# Side-chain chemistry at the interface between a minibinder and a bacterial ferredoxin

The target is the 3-phenylpropionate/trans-cinnamate dioxygenase ferredoxin subunit from Pseudomonadota: MTNWIDVAPVGEFEPNTCQSITTEDGTEIAVFNLDDGFYAVEDACPHDYKTLSGGKIEGDQIVCPWHGARFHIKTGDVLSAPAHEGIATFSTRVEKEMVQVAWDDE

The starting design is an 84-residue minibinder: GPPVEIRIRAKKIGQFYFLVIRAIEDGRPELVGRMQLTKDEYEYLKSLSEAEAEVAARRLFRERGHDIVTARLSSGRIITIDLR

Predicted structure:
């Protein structure tokens, strides 16, 4: 079953930042406000499972703050070592001024 | 300290299928390990009861050489998960 989880009101979501949320099962999701919309990725670096939120946003890339692995925010693709796998992506939407992310709770 | 519950479950996370190990301390789940699954492995595990799925999941970890998982929790506590 797909649920839409509230992230932040659009007006409170600073451009070129991210906001992290945690699902009921403990999955962390980072949602980014980029120039052309909102994008969501799993907030866990596949290298060491530490969060990506708090890392530097460089264009469409997020730089992991722990060991510097780079990921494409819009596609989840891994772009540099030490990570060797991409990260999950999730659908986003804006509904009644609220940024939301889709989550399957199964 | 209070006990840490270990939960191992097959999860679809975005476009991927994983076998996920979470540690639950004070009701707060935390990712401490994972292993990518094929879609067939995911579907198989999801077809089982919760108890049966955990047994099968532990076997899959062992078959891929993961006998012991050590993790540092956000609390600073270090745990060791014996999958043997």
């Amino acid at each position: 079953m797909t649920n839409w989880i509230d992230v932040a009101p659009v007006g409170e979501f600073e451009p070129n930042t991210c906001q992290s949320i945690t699902t009921e099962d403990g999955t962390e999701i980072a949602v980014f406000n980029l120039d052309d919309g909102f994008y969501a990725v799993e907030d866990a670096c596949p290298h060491d499972y530490k969060t990506l939120s708090g890392g530097k946003i460089e264009g469409d890339q997020i730089v992991c703050p722990w060991h510097g692995a780079r990921f494409h925010i819009k596609t989840g693709d891994v772009l540099s070592a030490p990570a060797h796998e991409g990260i999950a992506t999730f659908s986003t939407r804006v509904e009644k001024e609220m940024v939301q992310v889709a989550w399957d709770d199964e | 300290g209070p006990p840490v519950e270990i939960r191992i479950r097959a999860k679809k996370i975005g476009q991927f299928y994983f076998l996920v190990i979470r540690a639950i301390e004070d009701g707060r789940p935390e990712l401490v390990g994972r292993m990518q699954l094929t879609k067939d492995e995911y579907e198989y595990l999801k077809s089982l009861s919760e108890a049966e799925a955990e047994v099968a999941a532990r076997r899959l970890f062992r078959e891929r050489g993961h006998d012991i998982v050590t993790a540092r929790l956000s609390s600073g506590r270090i745990i060791t998960i014996d999958l043997r």

The site is acidic and built largely from loops. Target carboxylates, including D25, E42, E85 and the C-terminal D104 and E106, lie alongside the ring of Y49 and an uncharged stretch from G86 to F90. At the start, binder K11 pairs with target D25, binder R22 hydrogen-bonds to target D25 and T27, and binder R34 engages target E42 and Y49. Binder I13, Q15 and F16 cover the uncharged stretch.

Every structure and binding outcome here is computed, and none is measured. Each candidate applies several swaps to the running best and replaces it only if predicted to bind better.

## The arginines facing target D25 and E42

Candidate 1 combines R22M and R34Q, which are predicted to harm binding to the target. Methionine cannot make the hydrogen bonds of binder R22, and glutamine lacks the charge for a salt bridge with target E42. The variant has no reliable bound pose, so these losses are inferred from chemistry.

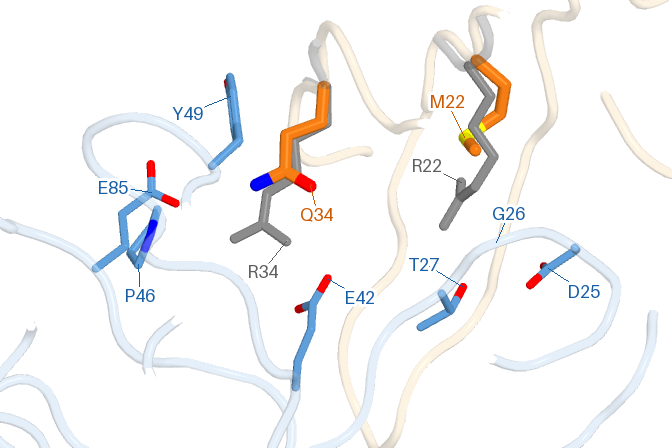
R34Q and R22M are overlaid on the earlier pose near target D25, T27, E42 and Y49, with old side chains gray, new ones orange and target residues blue. Here and below, any dashes link polar atoms that lie close in one sampled model; the description keeps to bonds found in a majority of the models.

Introducing R22I and R34S, in candidate 2, lowers the predicted affinity. Again the binder cannot be placed with confidence. Both replacements are short and uncharged, and probably cannot serve the polar groups that the arginines reach. The starting design remains the running best.

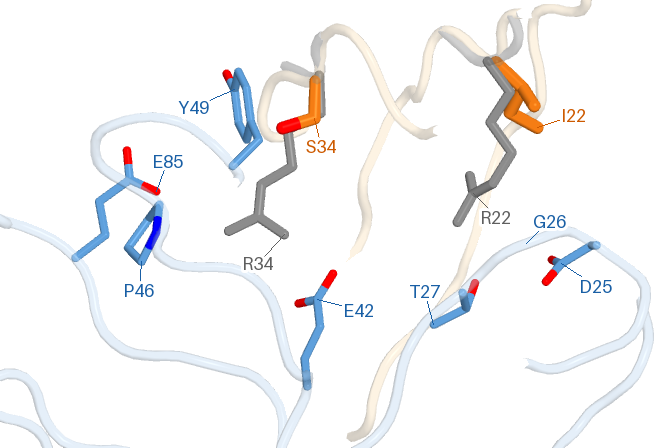
R34S and R22I are overlaid on the earlier pose near target D25, T27, E42 and Y49.

## The target's C-terminus and the A88 loop

Candidate 3, with K11R, K12R, F16L and G33M, is expected to hold the target more tightly. Binder R11 keeps the salt bridge to target D25 and adds one to E106, with which binder R12 makes a backbone hydrogen bond. Binder M33 rests against target Y49, which glycine hardly reaches, while L16 retains only target A88 from the phenylalanine's footprint. Elsewhere, binder R34 gains a salt bridge to target E85, and binder Y42 a hydrogen bond to target E106. Fuller pairing with carboxylates plausibly contributes, and all four swaps are carried forward.

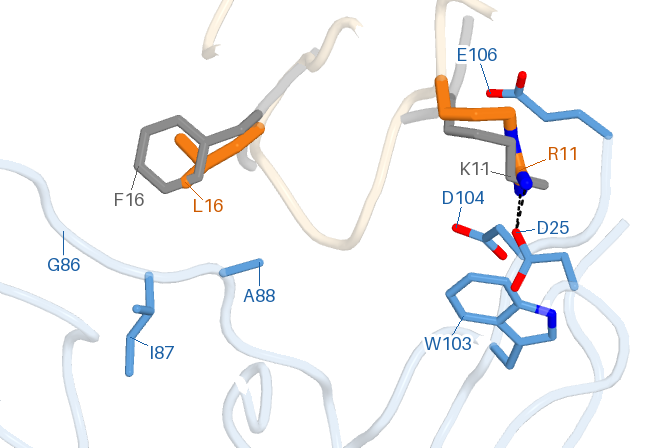
K11R and F16L are shown with target D25, A88 and E106.

In candidate 4, I13L, L16I and K46R appear strongly detrimental to modelled binding. In the running best, binder I13, L16 and K46 contact target F90, A88 and E106 respectively, but the variant yields no dependable complex. Since the swaps conserve charge and hydrophobicity, side-chain shape may be responsible.

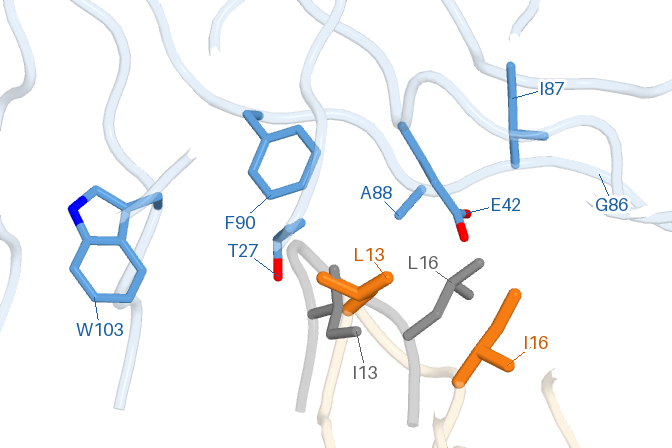
I13L and L16I are shown with target I87, A88 and F90.

By the model's reckoning, candidate 5 (R11K, V32I and Y42R) is a weaker binder than the running best. Its placement is uncertain. Lysine may span target D25 and E106 less well than arginine's broad guanidinium group, and the binder tyrosine that bonds to E106 is gone. Extra positive charge alone does not seem sufficient.

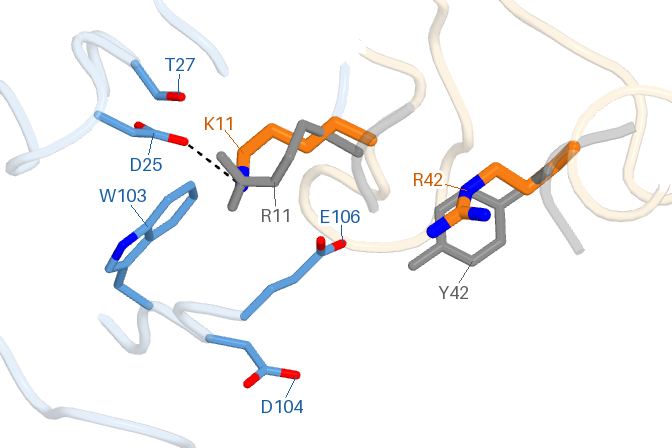
R11K and Y42R are shown with target D25, D104 and E106.

Candidate 6, carrying R11M, R12L, R22M and Q36N, can be regarded as a major downgrade to predicted binding. No convincing pose emerges. Nonpolar residues replace the binder arginines that engage target D25, T27 and E106, which would leave those polar groups without their partners.

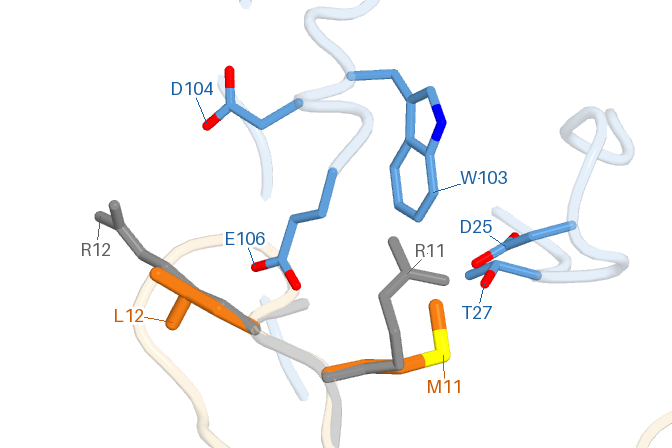
R11M and R12L are overlaid on the earlier pose near target D25 and E106.

For binding to the target, R12K, F18Y, Q36R and T38S in candidate 7 are computed to be inconsequential, and they are not retained. Binder positions 18 and 36 stay peripheral, and 38 stays out of contact. Binder residues 12, 42 and 46 lose their links to target E106, as does binder R34 to target E85, suggesting that these interactions are dispensable or compensated.

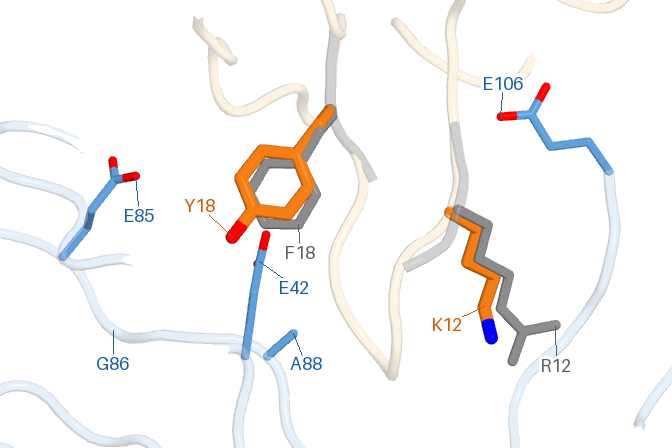
F18Y and R12K are shown with target E42, E85, A88 and E106.

Introducing R22T and K46N, in candidate 8, sharply lowers the modelled affinity. In the running best, binder R22 makes a salt bridge to target D25 as well as its hydrogen bonds, and binder K46 pairs with target E106. Short neutral side chains probably cannot stand in for them, although no trustworthy pose is available to check this.

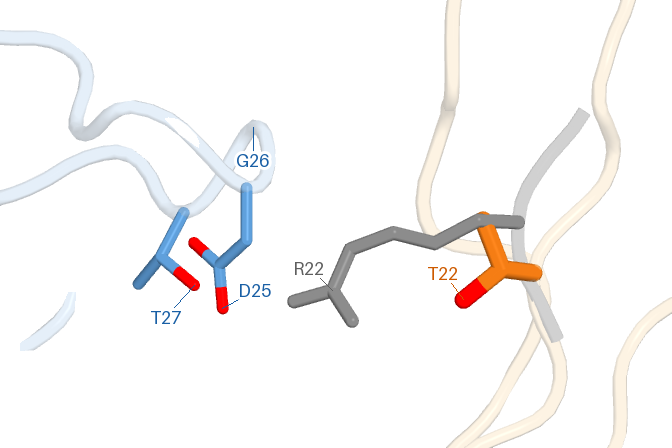
R22T is shown with target D25, G26 and T27.

With R12Q and L16V, candidate 9 is expected to bind far less tightly. Its position on the target is unresolved. Valine may be too short to reach target A88 as leucine does, while glutamine removes a positive charge that the tolerated lysine of candidate 7 preserves. Either swap could be responsible.

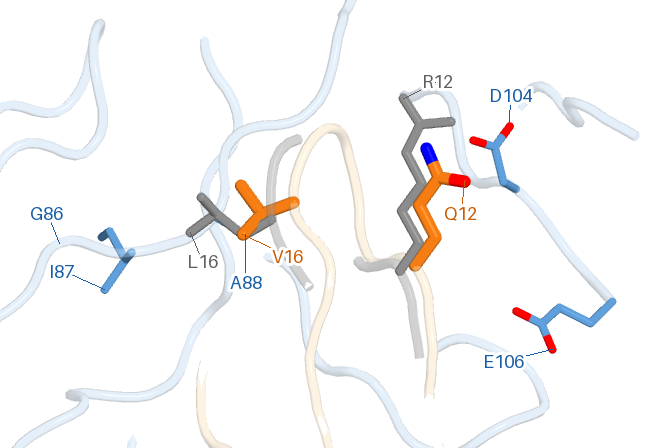
R12Q and L16V are shown with target A88, D104 and E106.

## The surface around target E42 and Y49

In candidate 10, F18L, E43R and I81V appear highly beneficial to predicted binding, and all enter the running best. Their own contacts do not explain the gain: binder L18 only grazes target E42, and R43 and V81 make no lasting contact. Elsewhere, binder Q15 and Q36 gain backbone-mediated hydrogen bonds with target I87 and E85 respectively, and binder R34 settles against target P46 while losing its backbone bond to Y49. The smaller leucine may let the sheet seat differently, and the charge reversal may suit an acidic target.

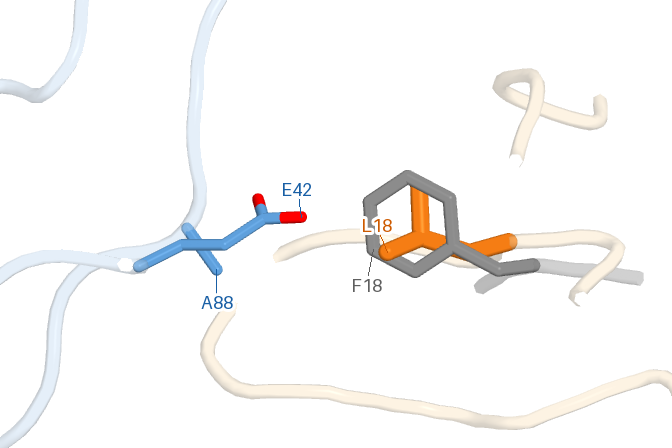
F18L is shown with target E42 and A88.

The model rates candidate 11 (M33T, R34K and Y42H) a much weaker binder than the running best. It finds no credible complex. Binder R34 ordinarily bridges target E42 and E85, lies against P46 and Y49, and bonds to the G86 backbone, a network that lysine is unlikely to reproduce. Threonine probably also covers target Y49 less well than methionine.

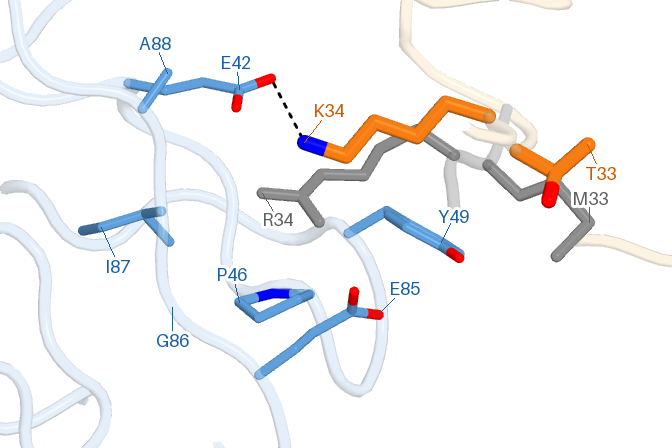
R34K and M33T are shown with target E42, P46, Y49 and E85.

Candidate 12, with G14M, L16A and V32I, amounts to a steep downgrade in computed binding. Without a settled pose, the cause is conjectural. Alanine would give up much of leucine's packing against target I87 and A88, and methionine may crowd the binder loop where glycine skirts target A88 to F90.

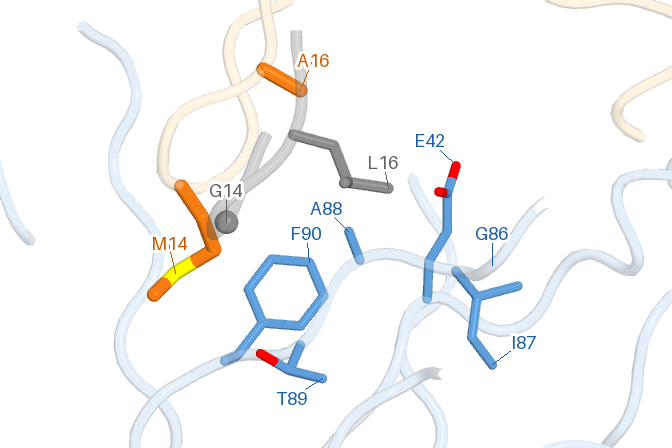
G14M and L16A are shown with target I87, A88, T89 and F90.

Candidate 13 combines R11K, R12K, L16F and M33F, which are predicted to be very harmful to binding. Both phenylalanines still touch their target patches, but binder K11 pairs only with target D25, and K12 loses its bond to target E106. Binder Q15 gives up a hydrogen bond to target T89, and binder R34 its contacts with target P46 and G86. New hydrogen bonds to target Y49 and E85 apparently fail to compensate.

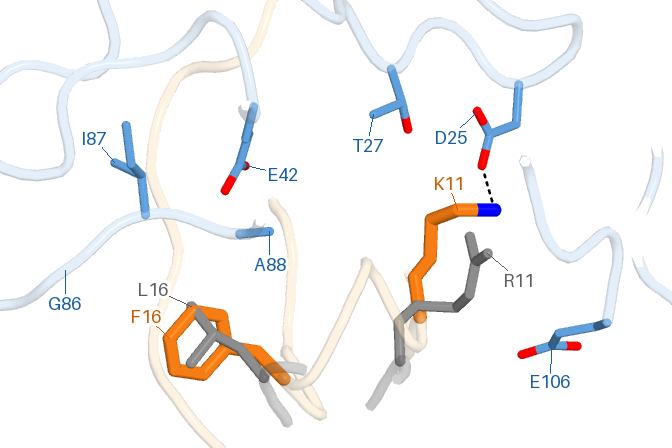
L16F and R11K are shown with target D25, I87, A88 and E106.

## The binder's sheet and target W103

Introducing V20P and K39E, in candidate 14, raises the predicted affinity, and both are carried forward. Neither position is in steady contact with the target before or after. Binder R11 and I13, however, now lie against target W103, and R11 bonds to the backbone of target D104. Proline in a strand may adjust the sheet's shape, but its effect cannot be separated from that of K39E.

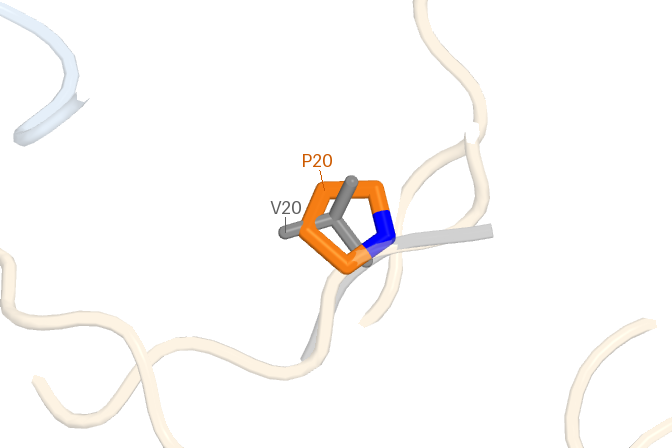
V20P is shown with no target residue close enough to be drawn.

Candidate 15, bearing R11K, R12K, M33G and R72E, is expected to hold the target less tightly. Binder K11 keeps target W103 but loses D25, D104 and E106, and K12 lacks the salt bridge that R12 now makes with target D104. Glycine nearly abandons target Y49, while binder position 72 stays outside the interface. Lost charge pairing and lost packing may both contribute.

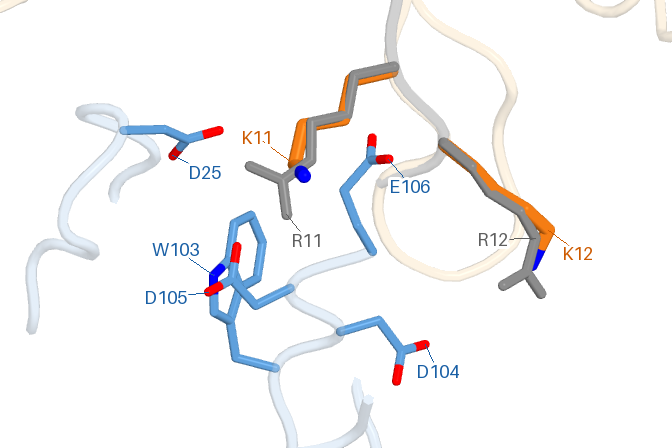
R11K and R12K are shown with target D25, W103, D104 and E106.

In candidate 16, R11V, Q15H, L16Y and M33W appear severely detrimental to modelled binding. Binder V11 merely brushes target D25 and W103, and H15 loses glutamine's hydrogen bonds to target I87 and T89. Binder Y16 adds a bond to the target I87 backbone and W33 still covers target Y49, but the larger rings do not seem to offset the polar losses.

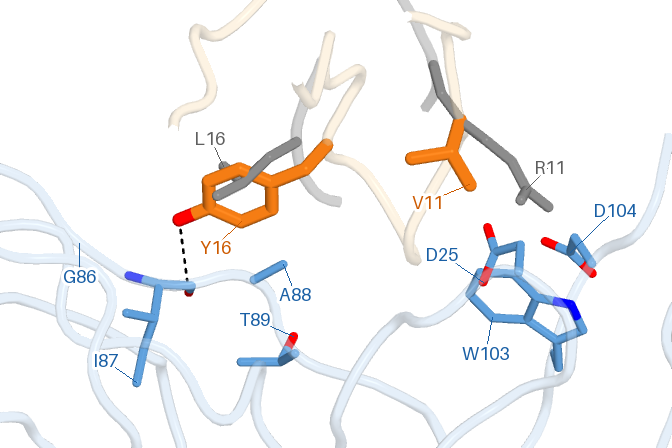
R11V and L16Y are shown with target D25, I87, A88 and W103.

By the model's estimate, candidate 17 (I13P, V32A and Q36R) is a far weaker binder than the running best. No bound arrangement is well supported. Binder V32 and Q36 make only marginal contact, so suspicion falls on I13P, which removes the side chain lying against target F90 and W103 and may distort its strand.

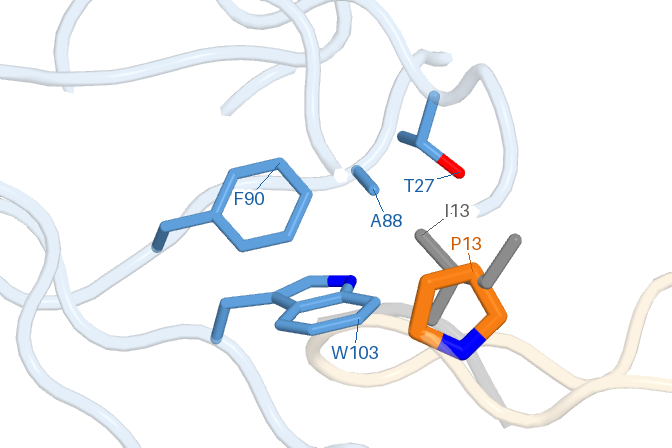
I13P is shown with target F90 and W103.

Candidate 18, with R11L, G14E and R22Y, is best read as a large downgrade in predicted binding. The binder again lacks a reliable placement. Both arginines that pair with target D25 are removed, and the new glutamate may be repelled by the acidic surface.

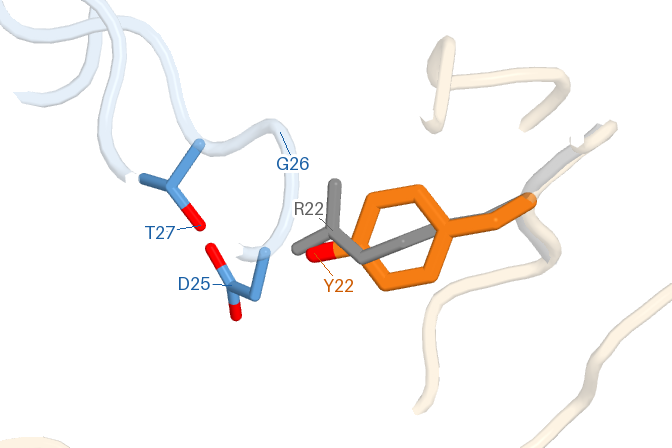
R22Y is overlaid on the earlier pose near target D25, G26 and T27.

## The interface as a whole

The best design overall is candidate 14, which has a confidently modelled interface and is predicted to bind far better than the start. It carries K11R, K12R, F16L, F18L, V20P, G33M, K39E, E43R and I81V.

Its sequence is: GPPVEIRIRARRIGQLYLLPIRAIEDGRPELVMRMQLTEDEYRYLKSLSEAEAEVAARRLFRERGHDIVTARLSSGRIITVDLR

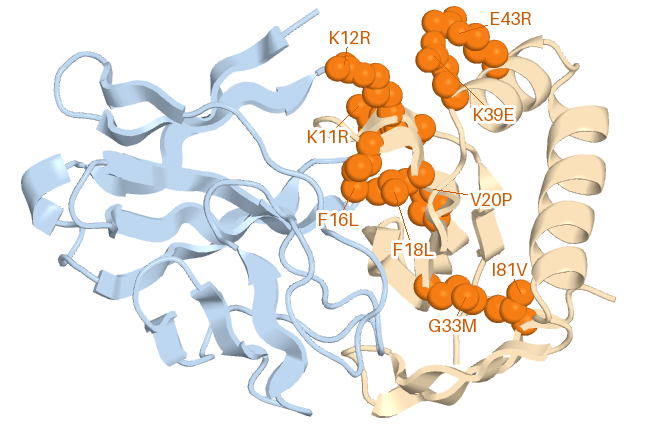
The final complex is shown with the target pale blue, the binder pale orange and side chains that differ from the start as orange spheres.

Although no swap is tested alone, the predictions consistently favor arginines that combine charge pairing with hydrogen bonding and packing: binder R11 between target D25 and the C-terminus, R22 at target D25 and T27, and R34 between target E42 and E85. Binder position 12 also suits a positive charge, with lysine tolerated in one setting.

Along the target's uncharged stretch, they favor isoleucine at binder position 13 for F90 and nearby W103, glutamine at 15 for the I87 and T89 backbone, and leucine at 16 for I87 and A88. Binder L31 and M33 supply nonpolar cover for target Y49, and binder P29 for target D25 and G26, though L31 and P29 are never varied.

The predictions disfavor neutral replacements for the interface arginines, lysine at 11 or 34, and smaller, differently branched or aromatic residues at 16 and 33. They favor keeping these contacts intact while varying positions outside the contact surface, where some swaps appear to improve the fit indirectly.